The target is Defective in cullin neddylation protein 1 (DCN1) from Yarrowia lipolytica.

Target sequence: MVRSDWRAQEIRRVMTFTGSKEKTARDALEKFDWNVEVAIDHILNTPQVDLSGASKVFDKYRNADSDEIDLDGTIQYITDLGLSLEEPTVLAVAMTAGSPSVGTFTRKPFVEGWAAIGGDTLPAQQKLCRSFAESMTSLNADFQKIYKFTYGFLLQEGQRVLPQETAVDYWRLLLTGKYEHLDKWLSFVTEKYKRNISRDAWNMLYEFMLFQAKDPSLESYDEDGAWPSVIDEYVEFLKE

Starting antibody Fv, numbered sequentially along each chain: VH: QVQLQQSGPRLVRPSQTLSLTCAISGDSVSSNIAAWSWIRQSPSRGLEWLGDTEYRSKWYNKYAVSVESRITVNPDTSRNQFTLQLNSVTPEDTALYYCARLKLREIGVIYFDYWGQGTLVTVSS VL: QSALTQPASVSGSPGQSITISCTGTSSDVGSYNYVHWYQQHPDKAPKVLLYEVSERPSGVSSRFSGSKSGNTASLTISGLQAEDQADYHCQSYDSSSTYVFGGGTKLTVL

The predicted pose of the binder on its target:
């Protein structure tokens, strides 16, 4: 029985079908008992990414003692990306790199997040940031992901709701120039609602903005629908 | 509303340790959108940042080079306050000492938005 | 000494405009738009007046404006009023020194 000959053939078949290197093909075949179909399926559904490039970028900005990018490193990193620290595009960077909180990056999420989208060098990350900025000019699905990410990013450990003051600040950052009635919403929150902001209220405002864009007079607004009570209250505030 | 209330001695002898406390209300010393700083204003009327403490995934401290060998800033989460300790003081450390919150807003805005009332510290024999 | 240079004093009459300069280096004011201005009345703590060169917090009069050119930031106060008499401090960021302040400018309203 010529086991080495047929194994070499199976490795080449996996490499040819998937475009993978010999080691990747061999490892998958060994893992799945030399089942070619399962090994191919595994490789095609488990993208192979080189982490070394993004890791070198992380090394440039990390605090050597903690192996984390601290506030000072974040300032330098965001500046080198060509971004202002006040730009909402920085939230797209925070989401991509899995930042746990304002002014901090940790190695694993940073490296894996950038590598997954081809951010292997600082210039590549700079180019991706220009794409992020373009996607953040309107209320679209990509912007909605960043909007929803922001709530958890700002929430402190142990908090169940976002402080109203913080929510107002970030609504201004994210929604200025995107939601025509933003000033009305903020007035409602600060003058009438006067409560801290739940995740559901935060997320459902986005859905309401999309609804209102399609029905500016709110003629089809259903008070008995799936809207949270804060949105019902806002709609009443708008009619005043 | 965030308020910072300072305490600590007004008169310290040379070579001793200056110790000041800043109590926080309306926010947390472990806030993920803030850092907590000590700033002094000398008789020559300059503001001088001394150092801060901040919490992210862990506690971080950063100190001005001019005092880094002598300064410690410590958080106290149980009392929601932070302290300044400055060792081996000299008459050049005579100043009005402020605690302040450094606002970490949208990653881009890094200014001191809330200040304590100030504590005058005189270093004299 | 302060890392940023401000004039020690400036004066003006009510209704006039005055400008206070803040000169740094290419490593702070020249590299970053994180230039902030604080107003300090006698026996009071400083309060932020402008941030990021020219942005006004809520409640700050439009009489206060800011600009930057090269290594120098400027605070301009138009329509000078008696209550504007105070000390004014600029602040910047420097990757080596972190947060740096100017020496302060005493504004006298004649």
């Amino acid at each position: 029985m010529v086991r080495s000959d047929w194994r070499a053939q199976e490795i080449r078949r996996v490499m040819t079908f998937t475009g993978s290197k010999e080691k990747t093909a061999r490892d998958a075949l060994e893992k799945f008992d030399w089942n070619v179909e399962v090994a191919i399926d595994h490789i095609l559904n488990t993208p192979q990414v080189d982490l070394s490039g993004a890791s070198k970028v992380f090394d440039k900005y990390r605090n050597a003692d903690s192996d984390e990018i601290d506030l000072d490193g974040t300032i330098q990193y965001i500046t080198d990306l060509g971004l202002s620290l006040e730009e909402p595009t920085v939230l797209a960077v925070a989401m991509t790199a899995g930042s746990p909180s304002v002014g901090t990056f940790t190695r694993k999420p940073f490296v894996e997040g950038w590598a997954a989208i081809g951010g292997d060098t600082l210039p590549a990350q700079q180019k991706l940031c220009r794409s992020f900025a373009e996607s953040m000019t309107s209320l679209n699905a990509d912007f909605q992901k960043i909007y929803k990410f922001t709530y958890g990013f700002l929430l402190q450990e142990g908090q169940r709701v976002l402080p109203q003051e913080t929510a107002v600040d970030y609504w201004r950052l994210l929604l200025t120039g995107k939601y025509e009635h933003l000033d009305k919403w903020l007035s409602f929150v600060t003058e009438k609602y006067k409560r801290n902001i739940s995740r559901d209220a935060w997320n459902m405002l986005y859905e309401f903005m999309l609804f209102q864009a399609k029905d500016p007079s709110l003629e089809s607004y259903d008070e008995d629908g799936a809207w949270p009570s804060v949105i019902d209250e806002y709609v009443e505030f708008l009619k005043e | 509303q965030v308020q910072l209330q300072q305490s600590g001695p007004r008169l310290v002898r040379p070579s001793q340790t200056l110790s000041l406390t800043c109590a926080i209300s309306g926010d947390s010393v472990s806030s993920n959108i803030a850092a907590w700083s000590w700033i002094r204003q000398s008789p020559s009327r300059g503001l001088e940042w001394l150092g801060d403490t901040e919490y992210r995934s862990k506690w971080y401290n950063k100190y001005a080079v001019s005092v880094e060998s002598r300064i410690t800033v410590n958080p106290d989460t149980s009392r929601n306050q932070f302290t300044l300790q400055l060792n081996s003081v000299t008459p050049e450390d005579t100043a009005l000492y402020y605690c302040a919150r450094l606002k970490l807003r949208e990653i881009g805005v890094i200014y001191f938005d809330y200040w304590g009332q100030g504590t005058l510290v005189t270093v004299s024999s | 000494q302060s890392a940023l240079t401000q004039p020690a004093s400036v004066s003006g009459s009510p209704g006039q405009s005055i400008t206070i300069s803040c000169t740094g280096t290419s490593s702070d004011v020249g590299s970053y738009n994180y230039v902030h201005w604080y107003q300090q009345h006698p026996d009071k703590a400083p309060k932020v007046l402008l941030y990021e060169v020219s942005e006004r917090p809520s409640g700050v009069s439009s009489r206060f404006s800011g600009s930057k050119s090269g290594n120098t930031a400027s605070l301009t106060i138009s329509g000078l009023q008696a209550e504007d008499q105070a000390d004014y401090h600029c602040q910047s960021y420097d990757s080596s020194s972190t947060y740096v302040f100017g020496g302060g400018t005493k504004l006298t309203v004649l």

All structures and binding effects here are computed predictions, not measurements.

## Candidate 1

The light-chain E52K variant will probably lose affinity, according to the prediction. Light-chain Glu52, in CDR-L2, lies near the like-charged target Glu86, and lysine touches that residue without forming a salt bridge. The pose shifts and heavy-chain Asn32 and Arg56 lose their hydrogen bonds, which may outweigh any relief of repulsion. The start remains the baseline.

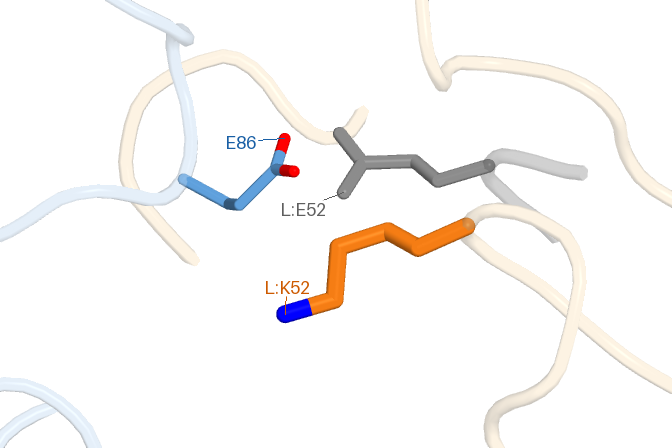
Light-chain E52K beside target Glu86, with the old side chain gray, the new one orange and the target blue. Each close-up shows one of several predicted models, with close polar atoms joined by dashes; a bond that most other predictions lack is treated as absent in the text.

## Candidate 2

Predicted effect on affinity of heavy-chain G108N with light-chain E55Q: strongly detrimental. In the baseline, heavy-chain Gly108 grazes target Leu85 and light-chain Glu55 sits near target Glu86. The variant cannot be placed reliably, so contacts offer no explanation. CDR-H3 may need glycine's flexibility, but neither mutation is isolated, and both are dropped.

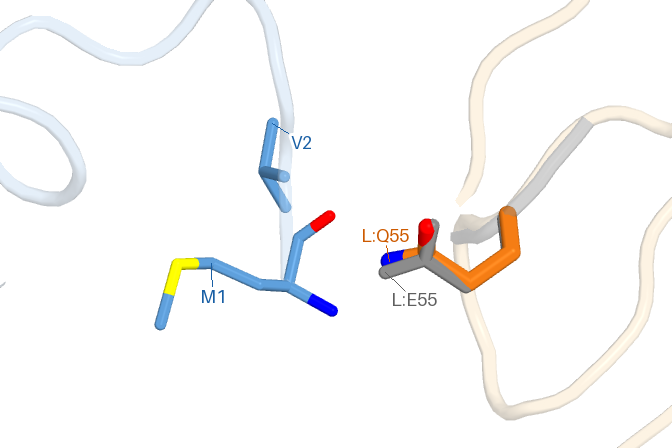
Light-chain E55Q with target Met1 and Val2, the old binder laid onto the new pose.

## Candidate 3

Modeling suggests that, upon light-chain S31R/E55K, the binder gains affinity. In CDR-L1, a serine with no steady partner becomes an arginine salt-bridged to target Asp80. Light-chain Lys55 replaces a like charge beside target Glu86, which also gains a salt bridge from heavy-chain Arg105. A better charge match to this acidic surface plausibly helps, and the pair enters the baseline.

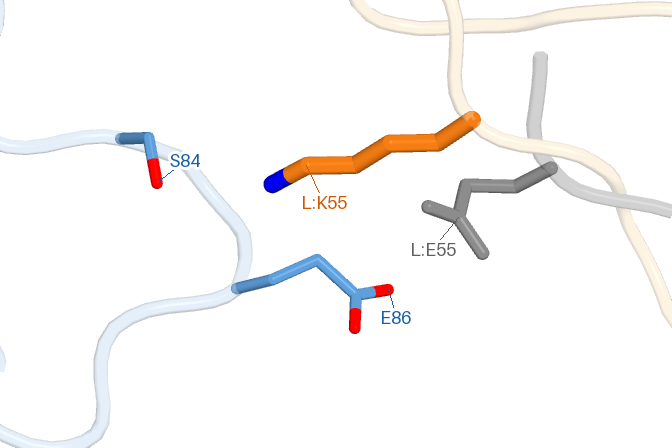
Light-chain E55K beside target Ser84 and Glu86.

## Candidate 4

Between the baseline and the variant combining heavy-chain R56Q with light-chain R31S, the better predicted binder is the baseline, by far. Heavy-chain Arg56 hydrogen-bonds to the backbone of target Val102, and light-chain Arg31 pairs with target Asp80. Without them, no dependable pose emerges. The start docks with light-chain Ser31, which points toward R56Q without proving it responsible.

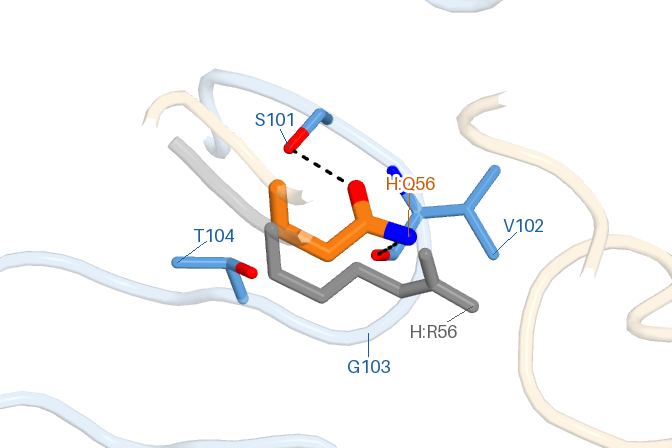
Heavy-chain R56Q near target Ser101, Val102, Gly103 and Thr104.

## Candidate 5

The light-chain Y32R variant is expected to lose much of its affinity. The CDR-L1 tyrosine lies against a target helix at Ile75, Gln76 and Thr79, whereas the arginine variant has no convincing binding mode. A flexible, charged side chain may be a poor substitute for that flat ring. The tyrosine stays.

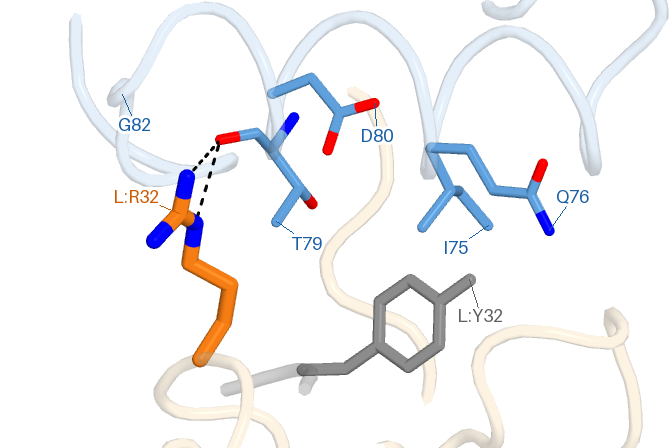
Light-chain Y32R beside target Ile75, Gln76, Thr79 and Asp80.

## Candidate 6

Computed effect on affinity of heavy-chain N32S: detrimental. This CDR-H1 asparagine hydrogen-bonds to the backbone of target Leu154 and, through its own backbone, to target Gln156. Serine only brushes the target and is presumably too short to hold this arrangement. A new bond from heavy-chain Ser31 to target Gln156 appears not to compensate, and the baseline stands.

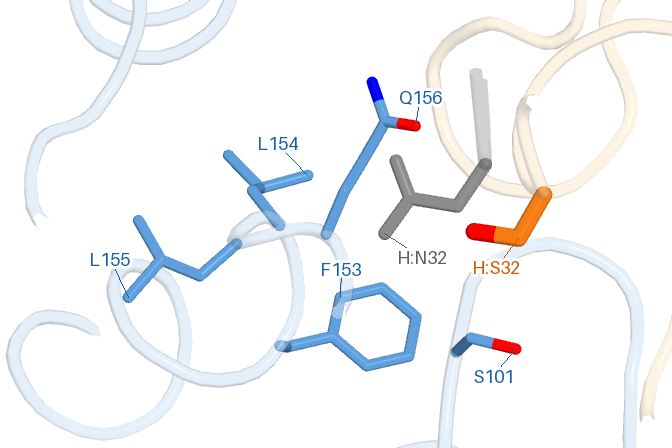
Heavy-chain N32S near target Leu154, Leu155 and Gln156.

## Candidate 7

Modeling suggests that, upon heavy-chain D52K, the binder retains about the same affinity. The CDR-H2 aspartate has no steady contact, while lysine forms a salt bridge with target Asp72. Losses elsewhere, including CDR-H1 backbone hydrogen bonds to target Gln156, may cancel that benefit. The mutation is not carried forward.

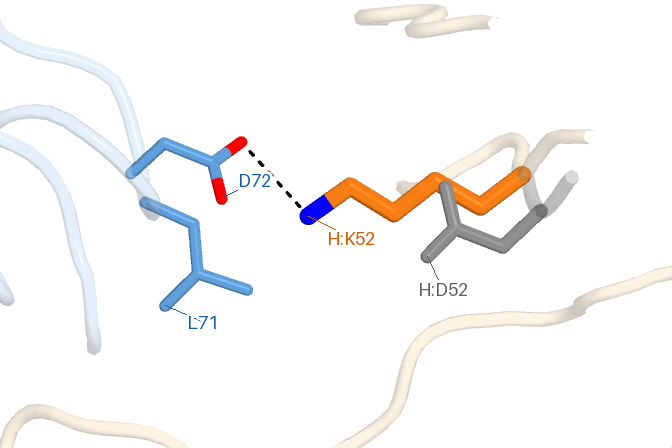
Heavy-chain D52K beside target Leu71 and Asp72.

## Candidate 8

Of the baseline and the heavy-chain D52H/V109L variant, neither is predicted to bind better. Heavy-chain His52 only grazes target Leu71. In CDR-H3, valine touches target Leu71 and Ile75, while the larger leucine keeps just Ile75. The added bulk seems to bring little useful packing, and the baseline is unchanged.

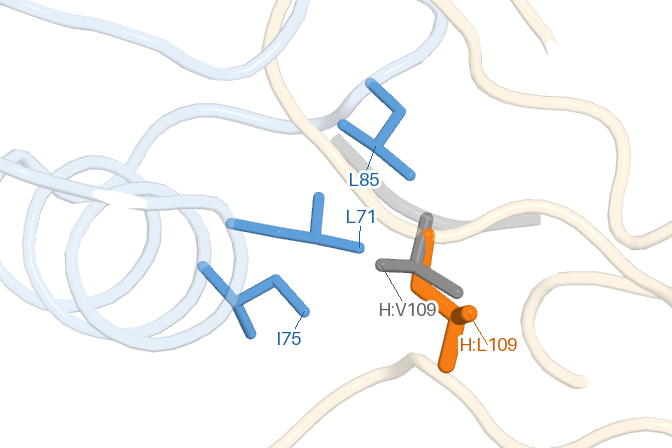
Heavy-chain V109L near target Leu71, Ile75 and Leu85.

## Candidate 9

The heavy-chain D52R/E106T variant is predicted to gain a great deal of affinity. Heavy-chain Arg52 forms a salt bridge with target Asp72. In CDR-H3, Thr106 keeps glutamate's contacts with target Val90, Leu173 and Tyr170 and adds a hydrogen bond to the backbone of target Leu85.

A small neutral residue plausibly suits these hydrophobic neighbors better than a carboxylate. Lysine at heavy-chain position 52 reaches the same aspartate without a net gain, so that bridge alone is an unlikely explanation. Both mutations join the baseline, their separate shares unresolved.

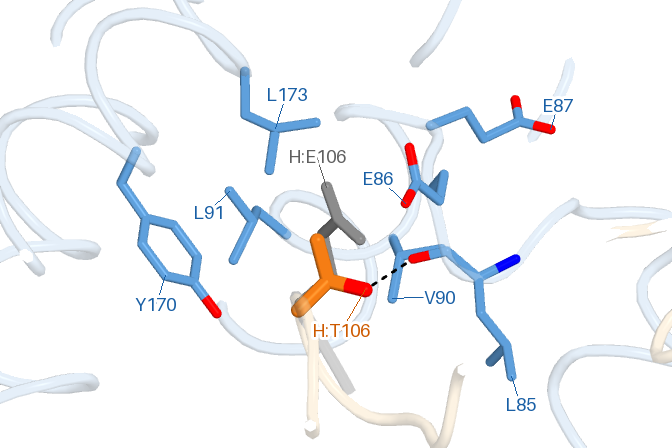
Heavy-chain E106T among target Leu85, Val90, Tyr170 and Leu173.

## Candidate 10

Effect on affinity of heavy-chain I107L with light-chain K55R: none expected. Heavy-chain Ile107 occupies a largely hydrophobic pocket lined by target Thr74, Ile78, Val90 and Phe105. Leucine gives up target Thr74 and reaches Val93, Ala94 and Phe153. Light-chain Arg55 hydrogen-bonds to target Ser84, but light-chain Tyr34 loses its bond to target Thr79. These exchanges appear to balance, and neither mutation is kept.

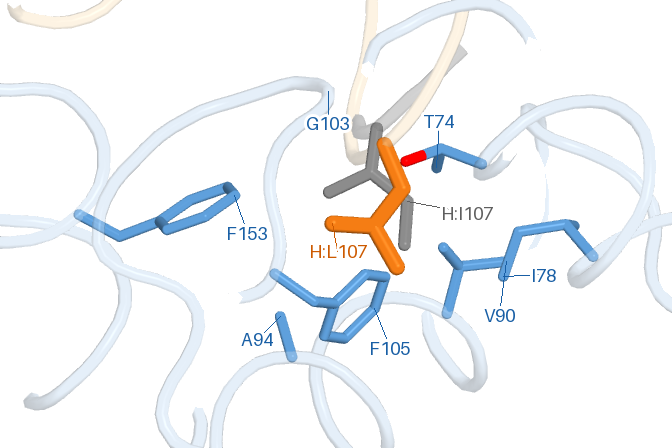
Heavy-chain I107L among target Thr74, Ile78, Val90, Ala94, Phe105 and Phe153.

## Candidate 11

With heavy-chain I107Q and light-chain Y34S, modeling suggests that the binder roughly retains its affinity. Glutamine preserves the pocket contacts and satisfies its amide through hydrogen bonds to target Ser99 and the Gly103 backbone. The light-chain serine forfeits tyrosine's packing against target Ile75 and Leu85 and its bond to Thr79. A gain may mask a loss, or both mutations may be neutral. The baseline holds.

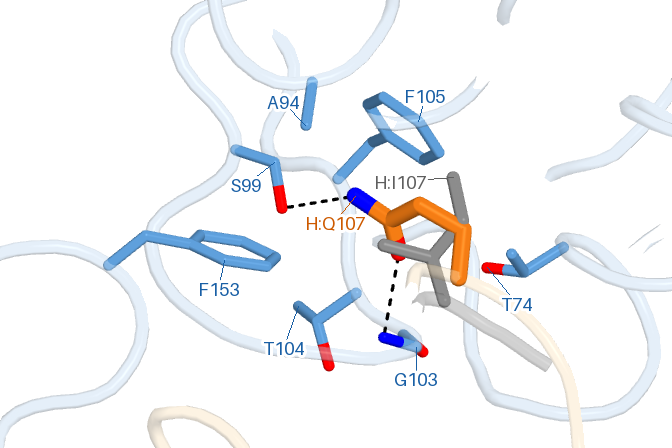
Heavy-chain I107Q near target Ser99, Gly103 and Phe105.

## Candidate 12

Of the baseline and the heavy-chain R105I/I107M variant, the better predicted binder is the variant, by a slight margin. Heavy-chain Met107 keeps isoleucine's partners and extends to target Ala94, Ser99, Val102, Gly103 and Phe153, suggesting that a long, flexible side chain fills the pocket more fully. Heavy-chain Ile105 still touches target Glu86, whose salt bridge passes from the departed arginine to light-chain Lys55. This variant becomes the baseline.

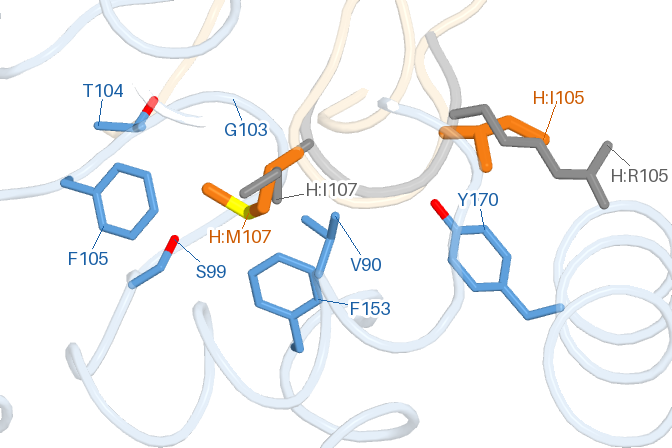
Heavy-chain R105I/I107M with target Val90, Ser99, Gly103, Phe105, Phe153 and Tyr170.

## Candidate 13

The heavy-chain E54I/K103F variant is expected to lose affinity. In CDR-H2, isoleucine scarcely reaches target Leu71, against which glutamate rests. In CDR-H3, phenylalanine gives up lysine's salt bridge to target Asp169 and makes little contact in return. Both mutations seem to add hydrophobic surface with nothing to bury it against, and both are discarded.

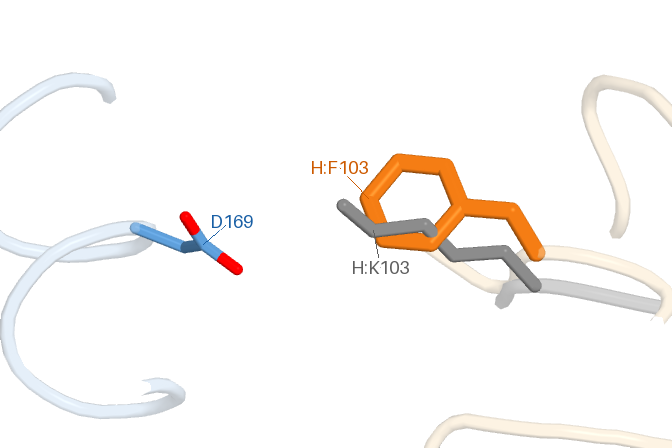
Heavy-chain K103F beside target Asp169.

## Candidate 14

Predicted effect on affinity of heavy-chain E54Y/V109G: beneficial. Heavy-chain Tyr54 keeps the packing against target Leu71 and adds a hydrogen bond to its backbone. Heavy-chain Gly109 surrenders most of valine's contact with target Leu71 and Ile75, while heavy-chain Met107 gains a backbone-to-backbone hydrogen bond with target Gly103. Glycine may make room for the ring or let CDR-H3 settle, though the two mutations cannot be separated. Both are kept.

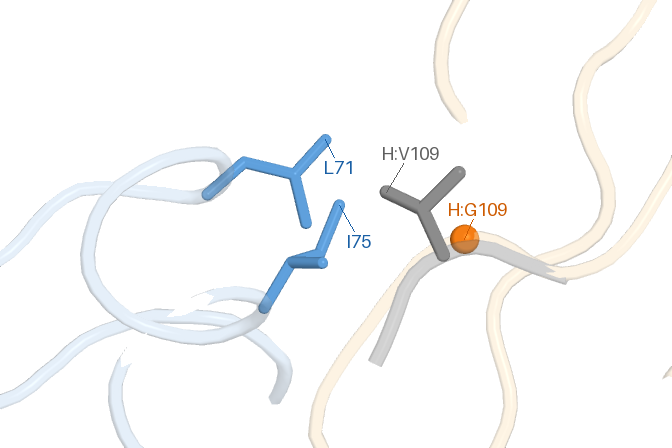
Heavy-chain V109G near target Leu71 and Ile75.

## Resulting design

Candidate 14 is the best overall, with a confidently modeled interface and far better predicted binding than the start. It carries heavy-chain D52R/E54Y/R105I/E106T/I107M/V109G and light-chain S31R/E55K.

Final sequence: VH: QVQLQQSGPRLVRPSQTLSLTCAISGDSVSSNIAAWSWIRQSPSRGLEWLGRTYYRSKWYNKYAVSVESRITVNPDTSRNQFTLQLNSVTPEDTALYYCARLKLITMGGIYFDYWGQGTLVTVSS VL: QSALTQPASVSGSPGQSITISCTGTSSDVGRYNYVHWYQQHPDKAPKVLLYEVSKRPSGVSSRFSGSKSGNTASLTISGLQAEDQADYHCQSYDSSSTYVFGGGTKLTVL

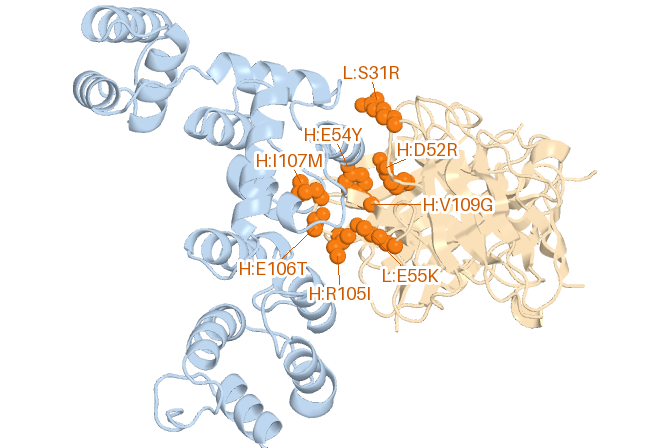
The final complex, with the target pale blue, the binder pale orange and side chains that differ from the start as orange spheres.

## What the predictions favor

At the center, the predictions favor an uncharged CDR-H3 tip. Heavy-chain position 107 fills the pocket around target Val90 and Phe105: isoleucine, leucine and glutamine all fit, and methionine belongs to a slightly better pair. Beside it, the favored design has a small hydrogen-bonding threonine at 106 and glycines at 108 and 109.

Around this core, the favored combinations place basic residues toward target acids: heavy-chain Arg52 at target Asp72, light-chain Arg31 at target Asp80 and light-chain Lys55 near target Glu86. Aromatic rings from heavy-chain Tyr54 and light-chain Tyr32 and Tyr93 cover the target helix from Leu71 to Thr79. Heavy-chain Asn32 and Arg56 supply polar side chains long enough to bond to target loop backbones.

The predictions disfavor shortening heavy-chain Asn32 or replacing light-chain Tyr32 with arginine. Heavy-chain R56Q, G108N, E54I and K103F are also suspect, though seen only in pairs. Positive charge alone is not enough, since lysine at position 52 is predicted to be neutral in the heavy chain and probably harmful in the light chain.